Reading the interface between a minibinder and an ECF-type sigma factor

Our target was an RNA polymerase ECF-type sigma factor, possibly a single domain of it: MSYDEEKLIKELTNDSQKALSEIYRLYAPRIYAFGLRYCKSHEKVEELVSDTFLWLWNNRHNIYMKHSLKSILFLRMRHFLINNYRATIHSPEYENYLEYRESIANVPNDPLEYDDFVRQLHACINALPPIQAKVVRMAKFDMLNNRTIADRLNIAEQTVKNLLSLGLKAMRKQLQAAKYLPLLLFYVN

The starting design was an 88-residue minibinder: MTEEEEIDFIMGIEAGGALEIAKEMLRNGEEPEYVVRSILGIFQDLSREDLEAFGRNLLRLIEADPESFPEEFREALERLVAERLRRS

Predicted starting complex, target first:
């Protein structure tokens, strides 16, 4: 665990909503990627990711997170995935229940597929024209709105929108493996 | 499959995941009772029925892996699960 993560955990336990936001930024894409393996509804997976971080906030004083934060988040996400499936057992997805159970039982708390995605994502961003890469990072990693980006770069807001569209389009083209497309759409939309 | 059998299977999955965290905490030198409190806290929202199945599965799994889980861990687990069940 990096020193920065340890500081975020301490701030979270001292009721910092900013710390929660940073922890979300660090882990939500990874948690989402995990969820997509076991739930076909992108909207439902987004909901369960939110539930996982709401749970973290509501329980921040009652759990040990040092050295375990990532594993705890995955464990709770798995819990929510299982409970969601139990609630829908009478739906069209029920015929796959046995396969679902066995699949989720055998998955480690931190599957390696996300690390491969992160490496490819960074490579894609680094391959963009420099201004497009900068705008993508400001919008998606720094979570700045288009107006703020435009102000900081001294360009028109429409120019920011155009640069984002071009950068995201190029990234979709570069990430040709179908298994990463849903994760890219979550991460960059 | 009966509802009871399904609950037992599901709680077995959850217990396995909890024990992976517990093993890491124990390997890092954390006190067994603190580790038990931590994993039970992660699952503080279980119903009484789910908690009973969770506790049974935790005990079953640690008995299958005695080298990873010291006796103090088992003793704390049995005591703390029983305490939680009395409150629920």
């Amino acid at each position: 665990m990096s020193y920065d993560e340890e500081k975020l955990i301490k701030e979270l336990t001292n009721d910092s909503q900013k710390a929660l936001s940073e922890i979300y930024r660090l882990y939500a894409p990874r948690i989402y990627a995990f969820g997509l393996r076991y739930c076909k509804s992108h909207e439902k997976v987004e909901e369960l990711v939110s539930d996982t971080f709401l749970w973290l906030w509501n329980n921040r004083h009652n759990i040990y997170m040092k050295h375990s934060l990532k594993s705890i988040l995955f464990l709770r996400m798995r819990h929510f995935l299982i409970n969601n499936y139990r609630a829908t057992i009478h739906s069209p997805e029920y015929e796959n229940y046995l396969e679902y159970r066995e699949s989720i039982a055998n998955v480690p708390n931190d599957p390696l597929e996300y690390d491969d995605f992160v490496r490819q994502l960074h490579a894609c961003i680094n391959a963009l024209p420099p201004i497009q890469a900068k705008v993508v990072r400001m919008a998606k990693f720094d979570m700045l709105n288009n107006r703020t980006i435009a102000d900081r770069l001294n360009i028109a807001e429409q120019t920011v929108k155009n640069l984002l569209s071009l950068g995201l389009k190029a990234m979709r083209k570069q990430l040709q493996a179908a298994k990463y497309l849903p994760l890219l759409l979550f991460y960059v939309n | 499959m009966t509802e009871e059998e399904e609950i037992d299977f599901i709680m077995g999955i959850e217990a396995g995941g909890a024990l992976e965290i517990a093993k890491e905490m124990l390997r890092n030198g954390e006190e067994p009772e603190y580790v038990v409190r931590s994993i039970l806290g992660i699952f503080q929202d279980l119903s009484r029925e789910d908690l009973e199945a969770f506790g049974r599965n935790l005990l079953r799994l640690i008995e299958a892996d005695p080298e990873s889980f010291p006796e103090e861990f088992r003793e704390a687990l049995e005591r703390l699960v029983a305490e939680r069940l009395r409150r629920s």

Let us begin with the site. The binder's first helix ran past target residues S71, I72, L75, H79 and I82, and also reached Y97, R101 and A105. Its second helix met target W55, Y64, I72, L75, R76 and H79, while binder D45 and D50 formed salt bridges with target R76 and R86, respectively.

Every structure and binding effect here was computed, and none was measured. Each trial mutated the best design so far, which I will call the template.

The first trial made the mutation I21L in helix 1, and predicted binding was far stronger. Leucine touched target S71, I72 and L75 just as isoleucine had, but the pose shifted. Binder E14 gained a salt bridge to target R78, and binder E24 gained hydrogen bonds to target S68 and S71, while binder M1 and E6 lost contacts. Leucine's different branching may have let the helix settle better. This became the template.

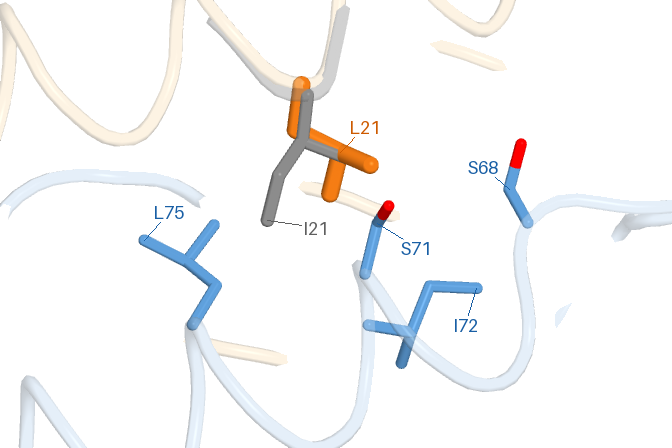
I21L beside target S68, S71, I72 and L75, with the old binder laid onto the new pose, the old side chain gray, the new one orange and target residues blue. The close-ups each come from a single predicted structure, whose polar contacts are dashed; a bond that most other predictions lack is treated as absent in the text.

Trial 2 placed A18W in the same helix, and computed binding went sharply down. Alanine had only grazed target L75, and with tryptophan the binder could not be placed reliably. There was probably no room for so large a ring.

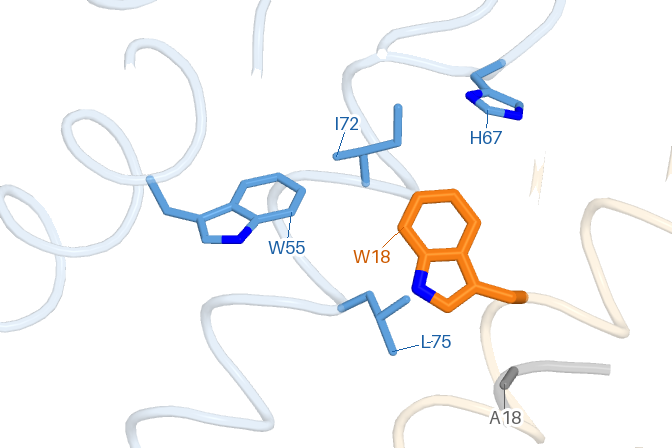
A18W with target W55, H67, I72 and L75.

Trial 3, F43S in helix 2, scored far below the template. Phenylalanine had rested against target L75 and H79, whereas the serine variant had no dependable pose. A small polar group presumably could not replace that broad aromatic surface.

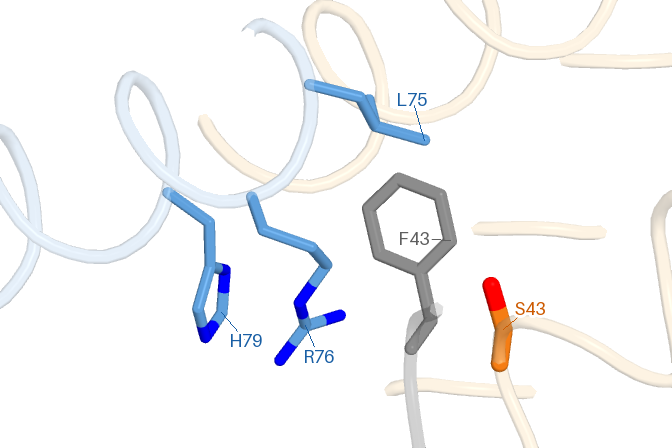
F43S with target L75, R76 and H79.

In trial 4, D50Y in helix 3, predicted affinity was much lower. Aspartate had paired with target R86, and the variant's placement was uncertain. Lost charge is a plausible cause, though tyrosine's bulk could also have mattered.

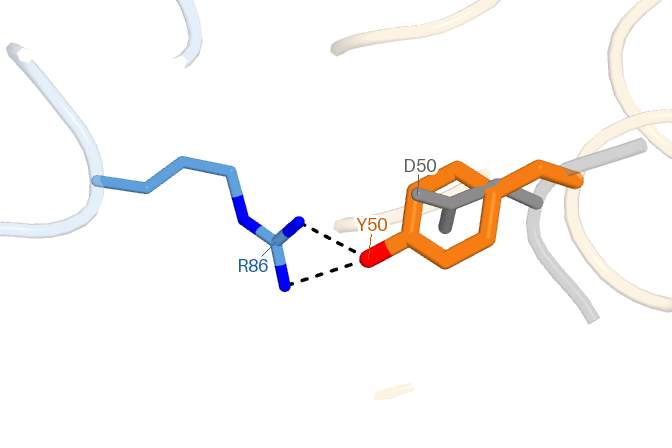
D50Y beside target R86.

Trial 5 introduced I42S in helix 2, and predicted binding was far weaker. Isoleucine had nestled among target W55, I72, L75 and R76, with its backbone hydrogen-bonded to R76. No convincing pose emerged with serine, which likely left this largely hydrophobic patch unfilled.

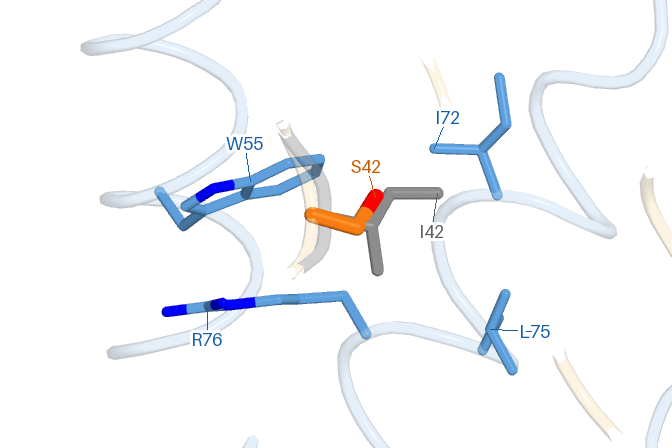
I42S laid onto the earlier pose, with target W55, I72, L75 and R76.

Trial 6 combined E6T and G17D in helix 1, and scored far below the template. Position 6 stayed marginal. Glycine 17 had lightly touched target L75 and R78, and aspartate formed salt bridges with target R78 and R101. But the pose shifted, binder E14 lost its own bridge to R78, and binder Q44 lost its hydrogen bond to target W55. New salt bridges need not add up to a better interface.

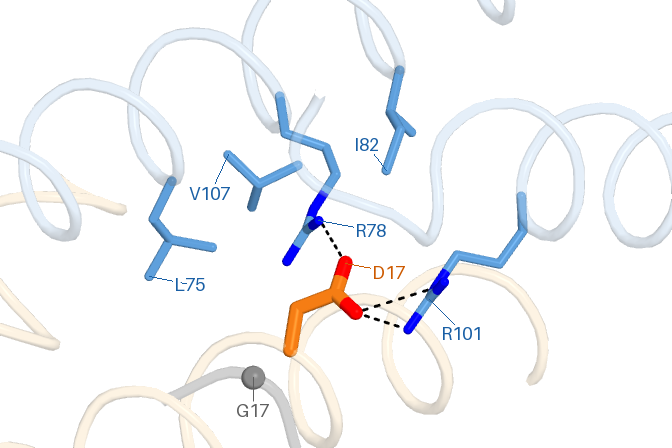
G17D with target L75, R78, I82, R101 and V107.

With trial 7, E20K and I42L, computed binding went steeply down. Binder E20 had only brushed target N109, while I42 had occupied the patch around target W55 and L75. The variant had no reliable pose, so we cannot tell whether the reversed charge, the altered branching or both were responsible.

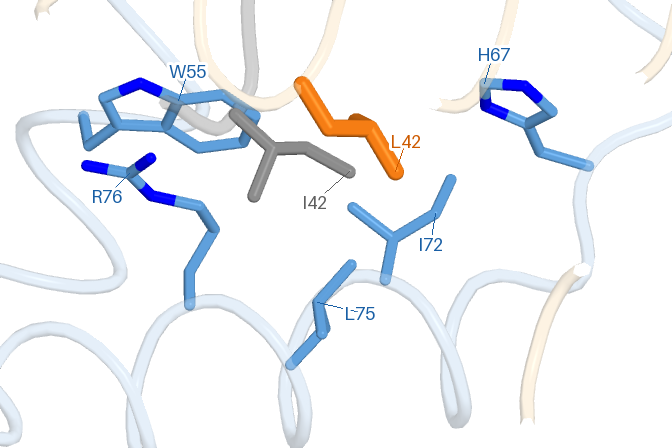
I42L with target W55, H67, I72, L75 and R76.

Trial 8 paired I7M with D45P, and predicted affinity was far lower. Binder I7 had scarcely reached target R86. D45, in the loop after helix 2, had bridged to target R76 and hydrogen-bonded to target H79 and N83. Proline offers no such groups and constrains the backbone, which may explain the uncertain pose, although I7M could have contributed.

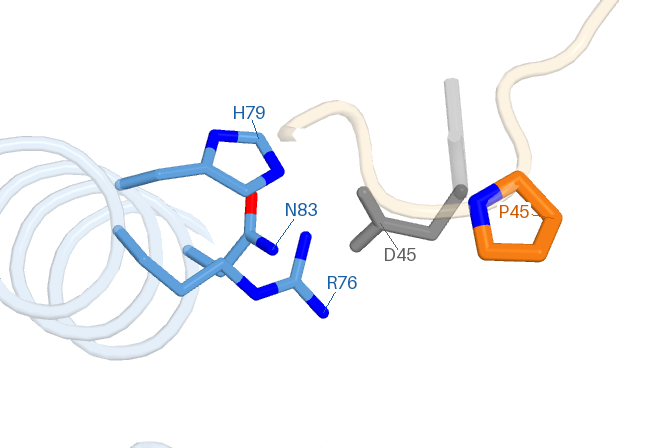
D45P laid onto the earlier pose, with target R76, H79 and N83.

Trial 9 made D45H alone, and predicted binding was much weaker. The binder adopted a different pose, in which histidine kept no consistent contact with the target. This suggests that a compact, negatively charged group suits the polar cluster of target R76, H79 and N83.

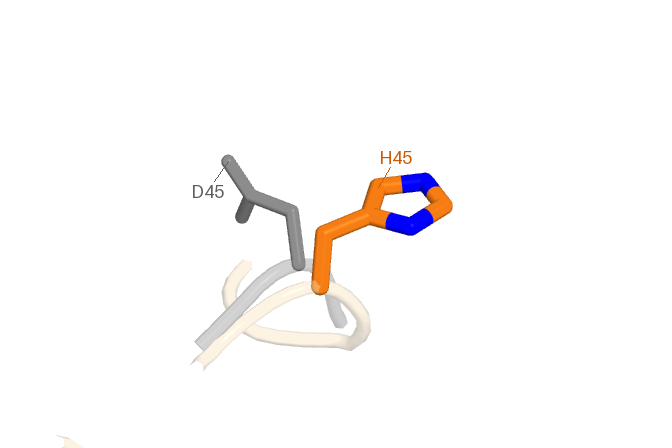
D45H, with the old binder laid onto the new pose and no target residue near enough to draw.

Trial 10 put S38I and G41I into helix 2, and computed binding went up. Position 38 traded a hydrogen bond to the backbone of target Y64 for nonpolar contact with target I63 and I72. Position 41 kept its backbone hydrogen bond to target W55 and now also lay against target W55, N59 and N62. Binder Y34 gained hydrogen bonds to the target backbone nearby. Burying more surface probably helped, though neither mutation was tested alone. Both joined L21 in the template.

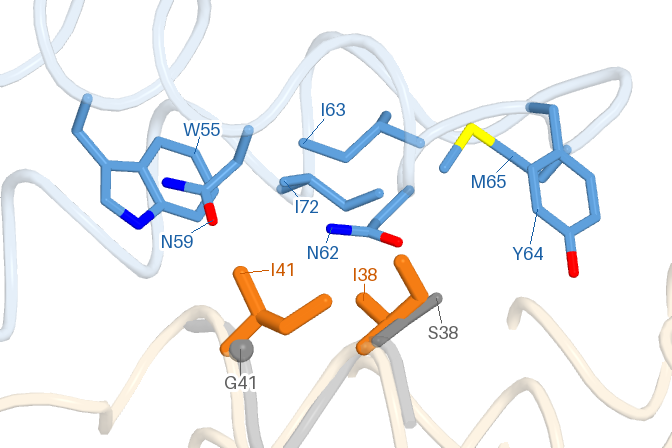
S38I and G41I with target W55, N59, N62, I63, Y64 and I72.

Trial 11, M1F with I38R, scored below this new template. At the binder's N terminus, phenylalanine added target Y94 to the existing contact with Y97. Arginine retained target I63 and I72, reached M65 and hydrogen-bonded to the Y64 backbone. Helix 1 gained contacts with target Y97 but lost others with A105, N109 and S68, perhaps an unfavorable exchange.

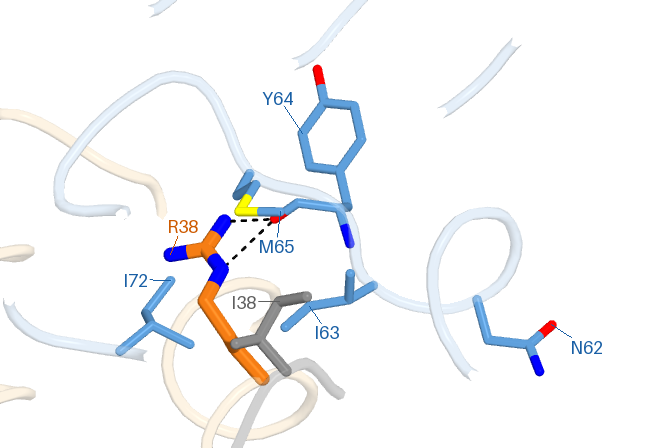
I38R with target N62, I63, Y64, M65 and I72.

In trial 12, I38W and I42M, predicted affinity was lower. Tryptophan left target I63 and I72 for H67 and the N62 backbone. Methionine still met target W55 but no longer I72 or L75. The pose shifted, and binder E14 lost its bridge to target R78. The isoleucines seem to have fitted this surface better as a pair.

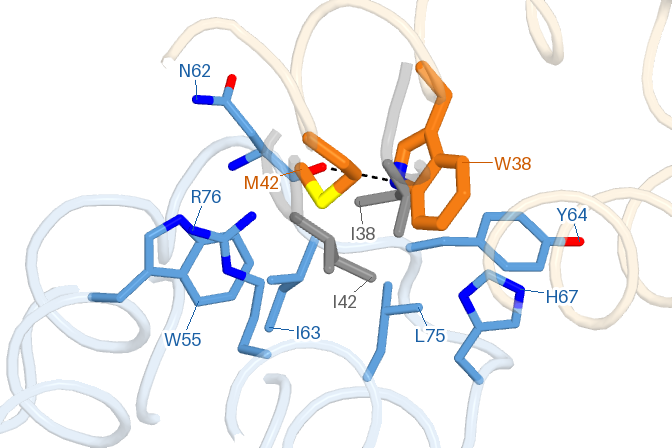
I38W and I42M with target W55, N62, I63, H67, L75 and R76.

Trial 13 made I13V in helix 1, and predicted binding was essentially unchanged. Valine preserved both the backbone hydrogen bond to target R78 and the contacts with target I104 and A105, so isoleucine's extra carbon appeared dispensable. The template kept I13.

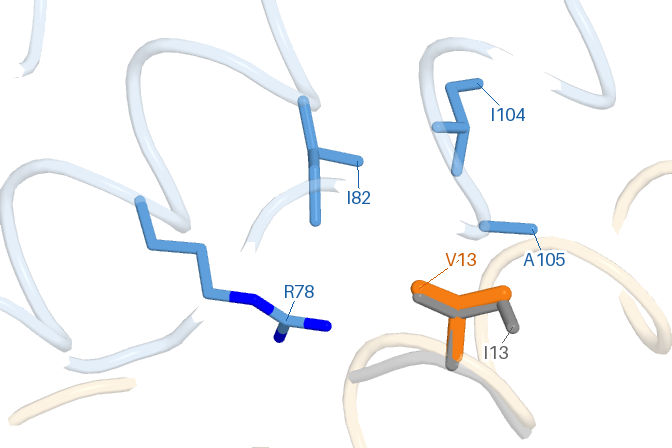
I13V with target R78, I82, I104 and A105.

Trial 14, I10V, one helical turn away, scored about level with the template. Either side chain leaned against target R86, which suggests that the smaller one was sufficient. The mutation was not carried forward.

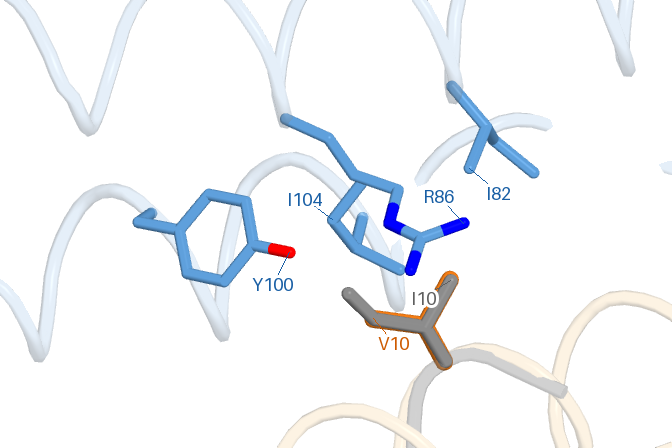
I10V with target I82, R86, Y100 and I104.

Trial 15 brought Q44I and L46Y into the loop after helix 2, and computed binding went down. Glutamine's hydrogen bonds to target W55 and N59 gave way to glancing contacts, while tyrosine met target H79 more fully than leucine had. Polar links to target R78, N109 and K66 also disappeared, and the added aromatic contact apparently did not compensate.

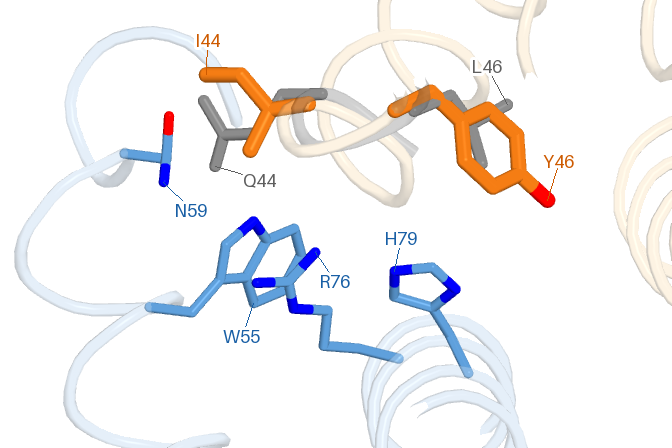
Q44I and L46Y with target W55, N59, R76 and H79.

After trial 16, Y34M in helix 2, predicted affinity was about the same. Methionine stayed against target Y64 but gave up tyrosine's hydrogen bonds to the backbone of target N62, Y64 and M65. Binder E30 gained one to the backbone of target H67. Either that offset the loss or tyrosine's bonds contributed little. The template retained Y34.

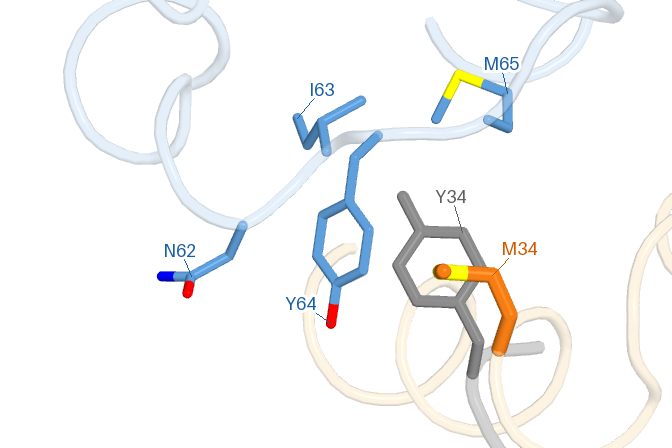
Y34M with target N62, I63, Y64 and M65.

Trial 17 combined E30M with F43S, and predicted binding was far weaker. In the loop before helix 2, glutamate had touched target M65 and hydrogen-bonded to the K66 backbone, whereas methionine met target Y64. Serine lost phenylalanine's hold on target L75 and H79. F43S alone had been very costly in the earlier template, so it may account for much of this result.

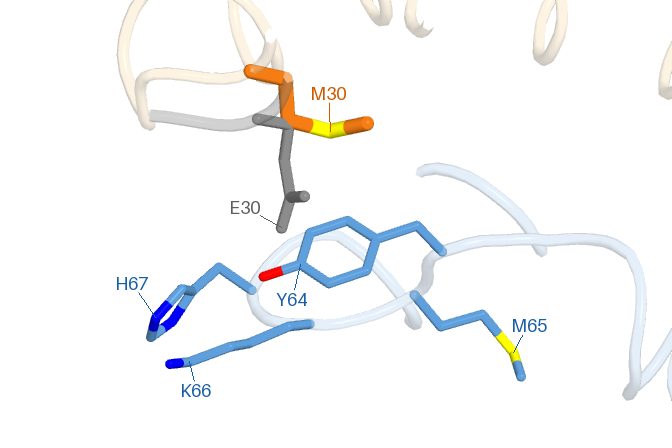
E30M with target Y64, M65, K66 and H67.

Trial 18, E14M with E30F, scored far below the template. Methionine remained against target H79 and I82 but lacked glutamate's salt bridge to R78 and hydrogen bond to H79. Phenylalanine touched target M65 and H67 without the bond to the K66 backbone. Nonpolar contact seemed a poor substitute for these polar links, though the mutations' effects cannot be separated.

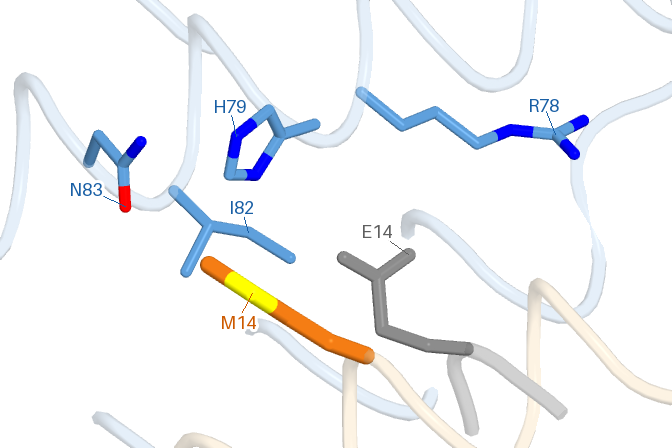
E14M with target R78, H79, I82 and N83.

The best design overall was therefore that of trial 10, carrying I21L, S38I and G41I. Its interface was confidently modelled, and its predicted binding was far stronger than at the start.

Here is its sequence: MTEEEEIDFIMGIEAGGALELAKEMLRNGEEPEYVVRIILIIFQDLSREDLEAFGRNLLRLIEADPESFPEEFREALERLVAERLRRS

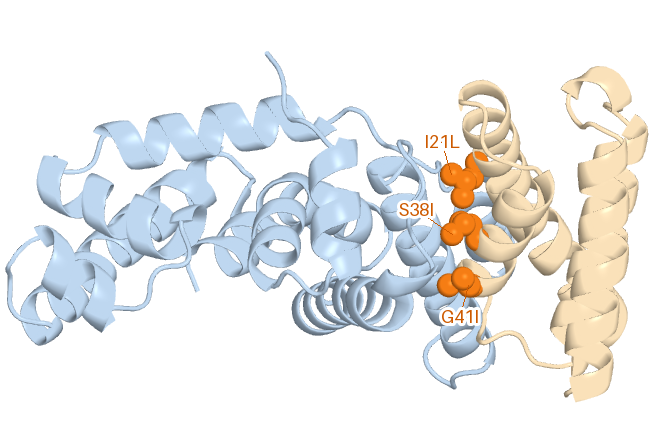
The final complex, with the target pale blue, the binder pale orange and side chains that differ from the start as orange spheres.

So what does this target want? The predictions favored a closely fitted hydrophobic center, with binder L21, I42 and F43 covering the surface around target W55, I72, L75 and H79, and the pair I38 and I41 extending it toward target N59 and I63. Around it they favored acidic side chains at binder positions 45, 50 and probably 14, facing target R76, R86 and R78, respectively, and perhaps a hydrogen-bonding residue at 44. Binder positions 10 and 13 tolerated valine, and 34 tolerated methionine.

The predictions argued against great bulk at binder position 18, serine at 42 or 43, and giving up those acids. With less certainty, because mutations came in pairs, they also disfavored aspartate at 17, arginine or tryptophan at 38, and leucine or methionine at 42.